# Tuning a minibinder against ribosome-binding factor A

A phenylalanine in a loop is the only aromatic residue at this site on ribosome-binding factor A from Pseudomonadota. The rest of the site spans helices, strands and loops, mixing aliphatic side chains with polar and charged ones.

Target: MKRPVKRAFPRARRIEAAIRDSVASMVLKGELKDPRLKQIVISGVEVSRDLQVATIYFIVLGERDQGVLAEQRKALGHAAGYIQRRLAHELELRRAPELRFLVDESFEQGSRIDELLRNL

Starting binder: HPETREERERRLLREAIRRKLAENAGKVEELQRENPGMTPSDLRALIAQIIQLGIDEAEREIAQ

Here is the predicted structure of the unmutated complex.
């Protein structure tokens, strides 16, 4: 029986947010040197319950045919070790989770963002 | 009169988001120039990423 994510996993949610923040910052600051990674956006992170695997969802700005997406996934795979080492250091983890990268095929602007902007 | 807790949290959130948007404005403009095929949906995704960074920062500040 699965427990609700909201109730059961505050540590997993903190780690998801930390990974999202760190990887998005690396991308925005140009700290990933592969030129194929200049045009990605980090849209979400999910961490497994045992904290062994982190799935990082990304979007490619502009043209998105399958050849481009394949090159972007390849570039992320090539950078994964560097990203993992950075995360282990920044999060003070004995071992950073294994990184998987998936294209976010159903990106939605969250109603949460619209709600926050309305309340500003 | 003093801020309520909710008013303080909203202010911190707004300030963090504004800060992150300002810090990344040049990068957003650069990406728009470098990616002329960028759709409005792409721009929203880029901005949402930056807003989420501000939300994450505000949540850390509130938790302290």

The binder has 64 residues and forms two helices joined by a loop. Each step makes one edit to the best design so far, called the incumbent. Nothing is measured in a lab: both the structures and the effect of each edit come from computer prediction.

## Step 1: S41E

With S41E, the design is predicted to bind far worse. The binder's Ser41, in the second helix, only grazes the target's Gln109, and the variant cannot be placed reliably. A longer, charged side chain may fit poorly here, but so faint a contact does not explain the loss.

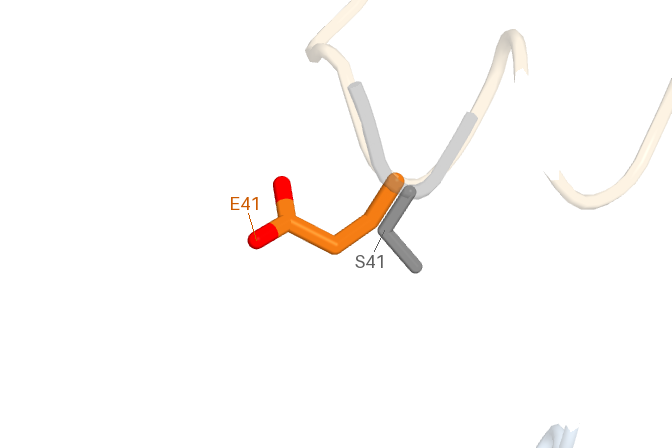
S41E overlaid on the earlier pose, with the old side chain in gray and the new in orange; target residues, blue in these close-ups, are too distant to appear. These views use one predicted model apiece and draw its polar contacts as dashes; some don't hold up in repeat predictions, and the text doesn't count them.

## Step 2: L53T

L53T is predicted to destabilize the complex severely. From the second helix, the binder's Leu53 rests against the target's Asp21 and Ala24. With threonine, no dependable pose emerges. Shorter, more polar and less suited to a helix, threonine probably cannot cover the same surface.

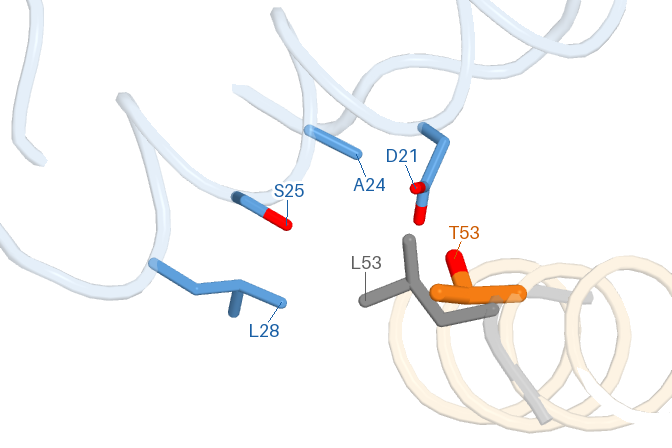
L53T overlaid on the earlier pose, beside target Asp21, Ala24, Ser25 and Leu28.

## Step 3: R14G

The predicted effect of R14G is negative. The binder's Arg14, in the first helix, has no persistent target contact, and glycine merely brushes the target's Leu120. The cost may lie within the binder, since glycine tends to loosen helices.

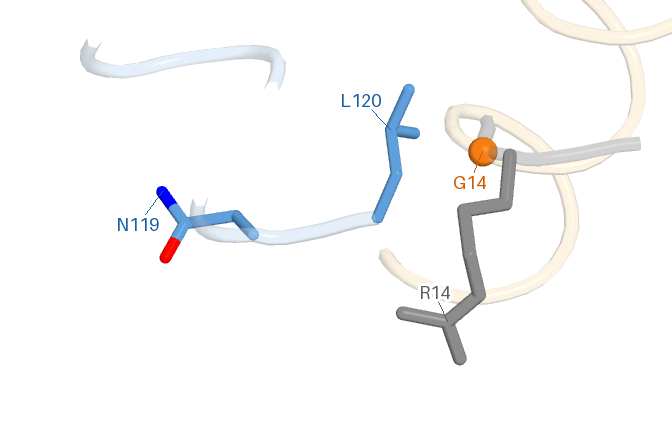
R14G near target Asn119 and Leu120.

## Step 4: K27M

K27M makes the modelled interaction much weaker. The binder's Lys27, in the first helix, lies against the target's Leu28. Methionine might seem a natural partner for leucine, yet the variant finds no convincing pose. The lysine's charge may matter, though its contact does not show how.

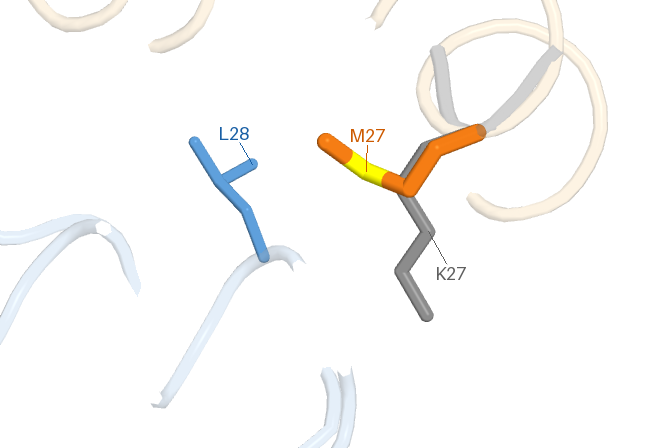
K27M overlaid on the earlier pose, next to target Leu28.

## Step 5: A45M

Predicted binding is weaker with A45M. The binder's Ala45, in the second helix, sits against the target's Phe107, whereas methionine reaches to the target's Ile59 and Gln109 instead. New contacts need not be improvements: the space beside the aromatic ring seems to suit a single methyl group.

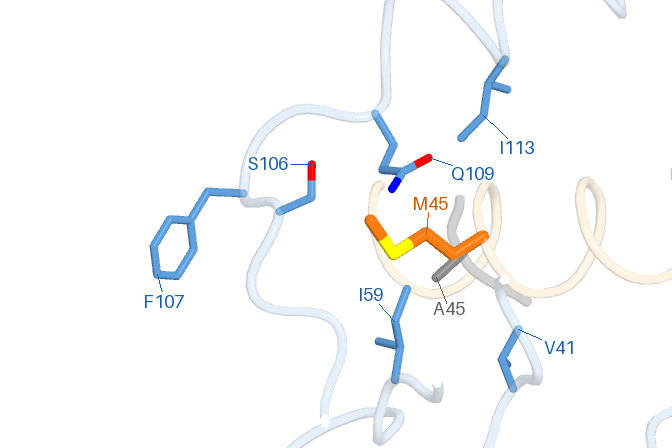
A45M among target Val41, Ile59, Phe107 and Gln109.

## Step 6: A48H

A48H is predicted to stabilize the complex, and the variant becomes the incumbent. The binder's Ala48, in the second helix, hardly reaches the target's Gln109. Histidine lies against the target's Gly110 and Ile113 and hydrogen-bonds to Asp114. Its flat ring with polar nitrogens appears well matched to a helix face that is both hydrophobic and acidic.

Nearby binder residues also engage the target: Arg44 hydrogen-bonds to the Gly110 backbone, Gln52 does so to Gln109, and Ile51 meets Leu117.

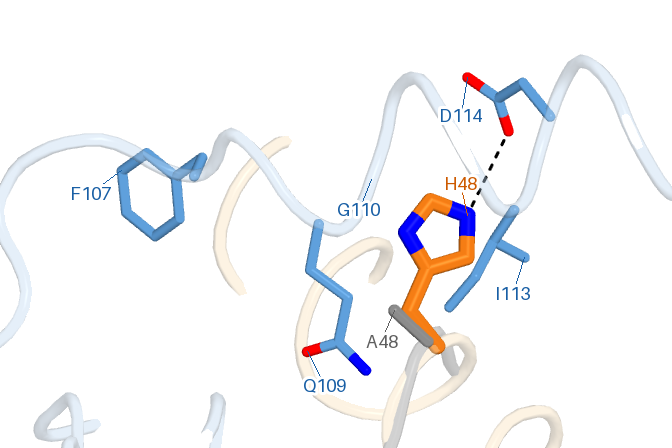
A48H with target Gln109, Gly110, Ile113 and Asp114.

## Step 7: I17V

After I17V, the modelled interaction gets weaker. The binder's Ile17, in the first helix, skims the target's Leu116, Leu117 and Leu120, while the smaller valine skims only Leu120. The binder's Asn35 gains a hydrogen bond to the target's Gln39, but His48 loses its bond to the target's Asp114. The missing carbon may help seat the binder against this helix.

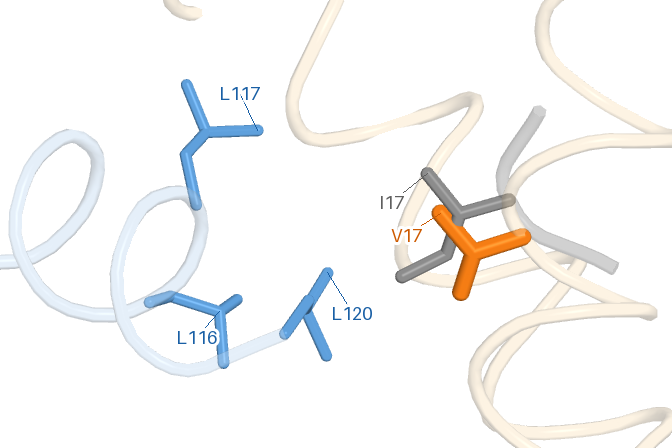
I17V facing target Leu116, Leu117 and Leu120.

## Step 8: A45G

A45G has a strongly negative predicted effect. It removes the binder methyl group that touches the target's Phe107, and the pose becomes uncertain. Glycine probably leaves a gap and makes the helix more flexible. Together with the methionine result, this suggests a narrow size preference centered on alanine.

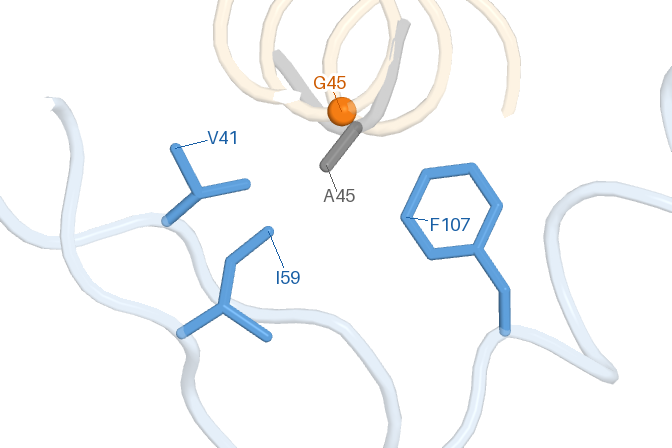
A45G beside target Val41, Ile59 and Phe107.

## Step 9: I62M

I62M leaves predicted binding essentially unchanged, so the incumbent stays. At this position near the end of the binder's second helix, neither side chain keeps a lasting contact with the target. The binder's Leu13 slips off the target's Leu116 at no evident cost.

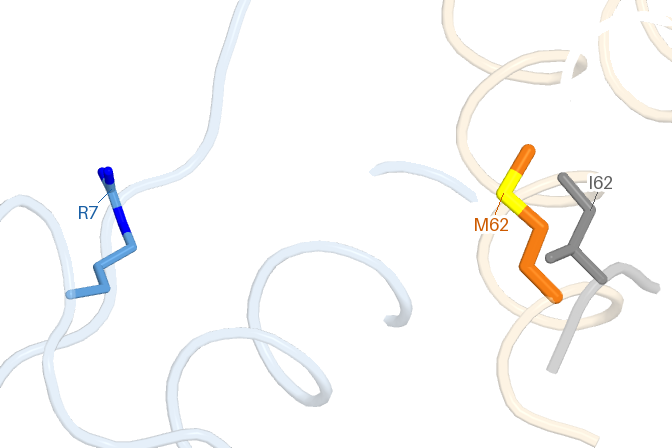
I62M near target Arg7.

## Step 10: I51F

The I51F variant is predicted to bind much worse. The binder's Ile51, in the second helix, nestles against the target's Ile113 and Leu117, and phenylalanine yields no trustworthy pose. Both side chains are hydrophobic, so shape is the likely problem: a rigid ring may not fit between these helices.

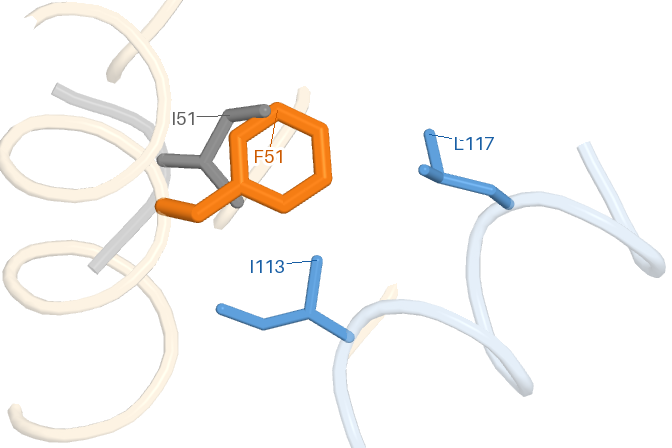
I51F against target Ile113 and Leu117.

## Step 11: N24Q

Predicted binding is far weaker with N24Q. In the binder's first helix, asparagine and the longer glutamine both just graze the target's Leu28. The binder's Lys27 loses its contact with that leucine, while Asp56 comes against the target's Asp21. Crowding two acids could be unfavorable, but these small changes do not account well for so large a drop.

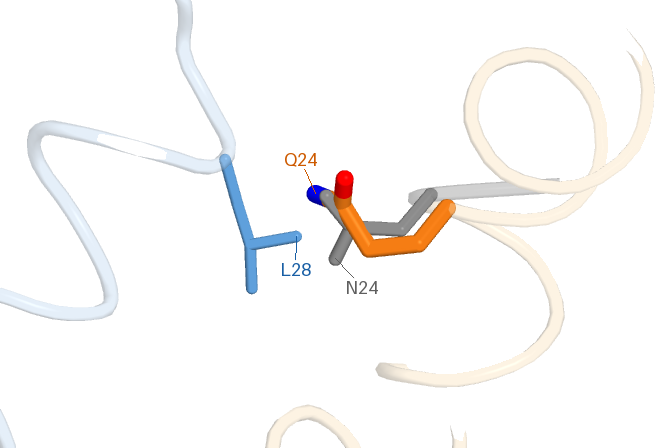
N24Q next to target Leu28.

## Step 12: N35L

With N35L, the modelled interaction gets stronger, and this edit joins His48 in the incumbent. Asn35, in the binder's loop, makes only glancing contact with the target's Gln39 and Leu61. Leucine settles against both, and the binder's Leu46 now reaches Leu61 too. The gain plausibly comes from burying that target leucine in a hydrophobic cluster.

The binder's Lys27 leaves the target's Leu28 here as well, so losing that contact is unlikely to explain steps 4 and 11 alone.

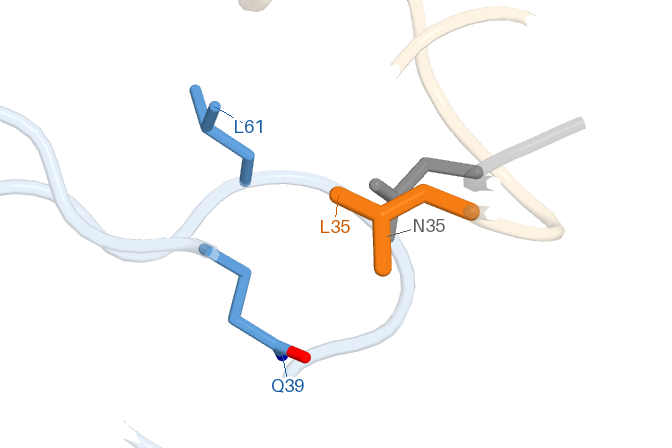
N35L with target Gln39 and Leu61.

## Step 13: H48G

H48G is predicted to destabilize the complex. In the incumbent, the binder's His48 touches the target's Phe107, Gly110 and Ile113 and hydrogen-bonds to Asp114. Glycine keeps only a trace of contact with Ile113. The binder's Arg44 and Gln52 also lose their hydrogen bonds to the target's Gly110 backbone and Gln109. Like alanine, glycine seems too small to bridge this gap.

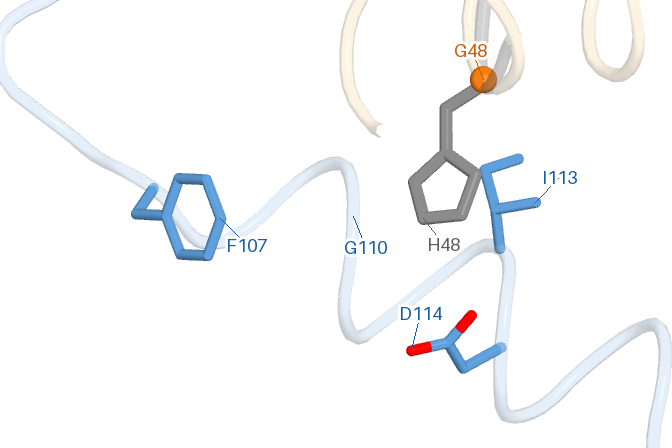
H48G beside target Phe107, Gly110, Ile113 and Asp114.

## Step 14: L53N

The predicted effect of L53N is strongly negative. The binder's Leu53 leans on the target's Asp21, and although asparagine could in principle hydrogen-bond to that acid, the variant has no reliable pose. As with threonine, the likely deficit is leucine's nonpolar bulk or its preference for a helix.

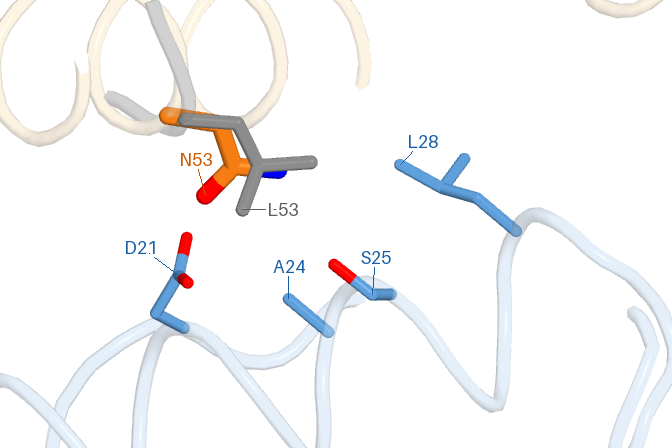
L53N overlaid on the earlier pose, beside target Asp21, Ala24, Ser25 and Leu28.

## Step 15: D56S

The D56S variant is predicted to bind better and takes over as the incumbent. The binder's Asp56, in the second helix, forms a salt bridge with the target's Arg20 but also presses against the like-charged Asp21. Serine is neutral and hydrogen-bonds to Asp21.

The Arg20 bridge goes, as does the one from the binder's Arg60 to the target's Asp21. Replacing repulsion with a hydrogen bond apparently outweighs these losses.

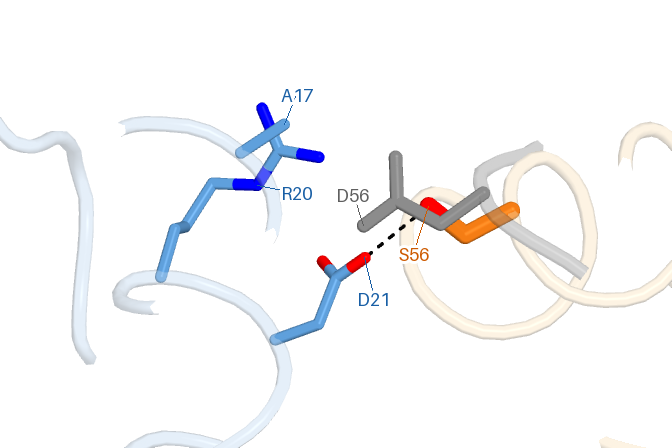
D56S with target Ala17, Arg20 and Asp21.

## Step 16: Q49L

Q49L makes the modelled interaction far weaker. From the second helix, the binder's Gln49 contacts the target's Ala24, Leu28 and Val41 and hydrogen-bonds to the Ile42 backbone. Leucine cannot make that bond, and lies instead against the target's Val41, Ser43, Ile59 and Phe107.

The binder's Leu46 and Ile50 lose the target's Val41 and Leu28, respectively. In return, the binder's Leu53 regains the target's Ala24, and Arg60 its salt bridge to Asp21. Glutamine's backbone bond probably anchors the helix in a way that hydrophobic contact cannot replace.

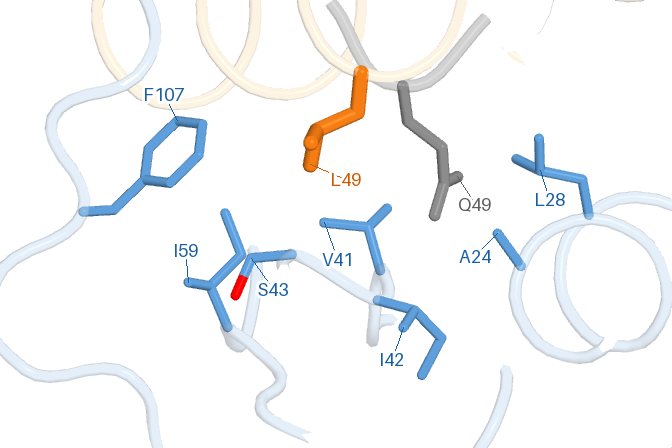
Q49L among target Ala24, Leu28, Val41, Ile42, Ile59 and Phe107.

## Step 17: L31Q

L31Q is predicted to destabilize the complex greatly. The binder's Leu31, in the first helix, now only brushes the target's Lys38 and Leu61, and glutamine holds no stable target contact. The whole pose moves: the binder's Arg14 leaves the target's Leu120, His48 leaves Gly110, and Arg44 loses a salt bridge to Asp114. Such distant changes suggest that leucine supports the binder's own shape.

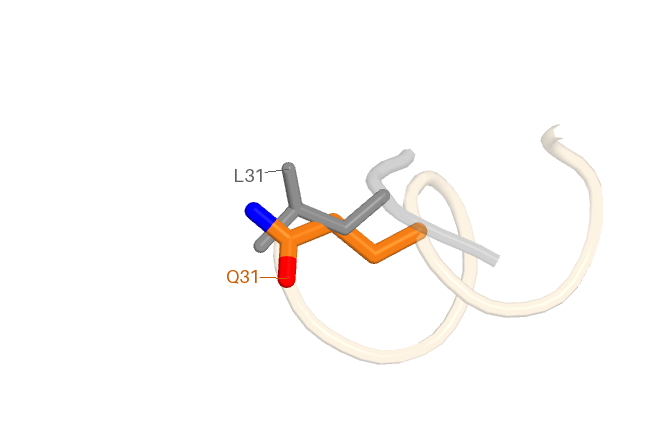
L31Q with the old binder overlaid on the new pose and no target residue near enough to draw.

## Step 18: L31F

With L31F, predicted binding is much weaker. Phenylalanine makes fuller contact than leucine's light touch, resting on the target's Gln39 and Leu61. The binder's Arg10 also reaches the target's Leu120, and Lys27 hydrogen-bonds to the target's Leu28 backbone. These gains do not explain the outcome. Given the glutamine result, the position may need leucine's shape as well as its hydrophobicity.

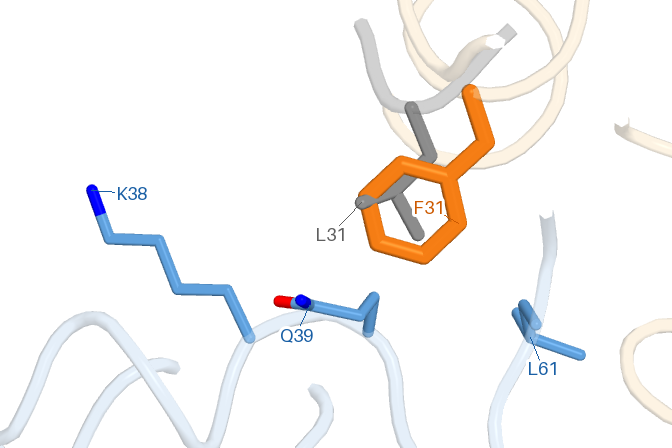
L31F near target Lys38, Gln39 and Leu61.

## Step 19: M38L

The predicted effect of M38L is neutral, and the edit is not kept. Met38, in the binder's loop, grazes the target's Gly62, while leucine rests on Leu61. Meanwhile the binder's Ala45 loses contact with the target's Phe107, so the changes may cancel.

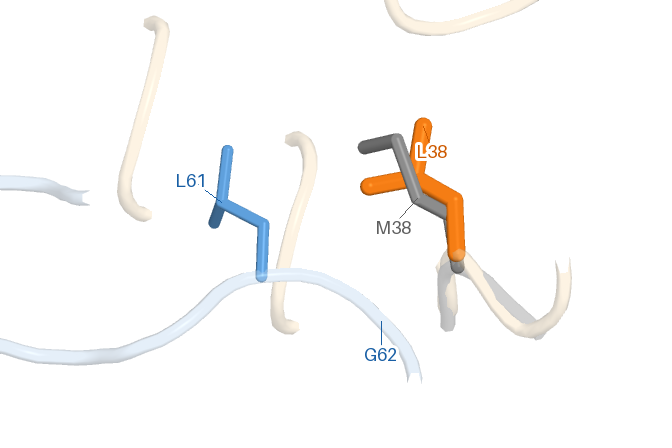
M38L beside target Leu61 and Gly62.

## The final design and what the target wants

The best design overall carries A48H, N35L and D56S. It is predicted to bind far better than the starting binder, and its interface is modelled with confidence.

Final binder: HPETREERERRLLREAIRRKLAENAGKVEELQRELPGMTPSDLRALIHQIIQLGISEAEREIAQ

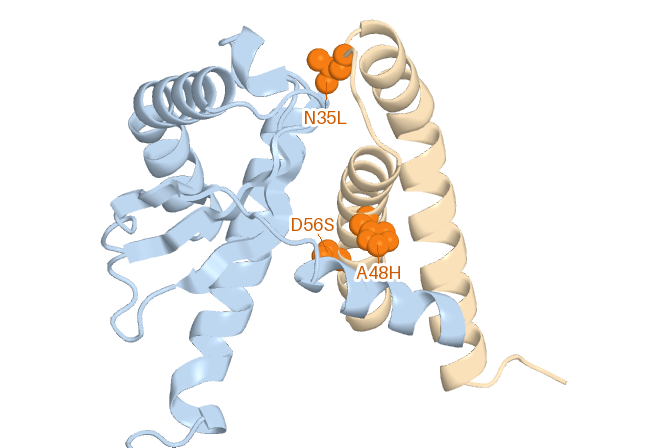
The final complex, with the target in pale blue, the binder in pale orange and the side chains that differ from the start as orange spheres.

The binder's second helix carries most of the interface. There the predictions favor alanine at 45 beside the target's Phe107, glutamine at 49 bonding to the target's Ile42 backbone, and aliphatic side chains at 51 and 53. At 48 they favor histidine, which covers the target's Gly110 and Ile113 while bonding to Asp114. At 56 they favor a small, neutral hydrogen-bond donor facing the target's Asp21.

In the binder's loop, leucine at 35 is preferred for covering the target's Leu61, together with the binder's Leu46. The binder's Asp42, which pairs with the target's Arg64 and bonds to the Gly62 backbone, is present at both start and finish but is untested.

The predictions argue against glycine in the binder's helices, aromatic rings at 31 and 51, small polar residues at 53, and an acid facing the target's Asp21. They also favor keeping the binder's Ile17, Asn24, Lys27, Leu31 and Ser41, which are sensitive despite making little contact with the target.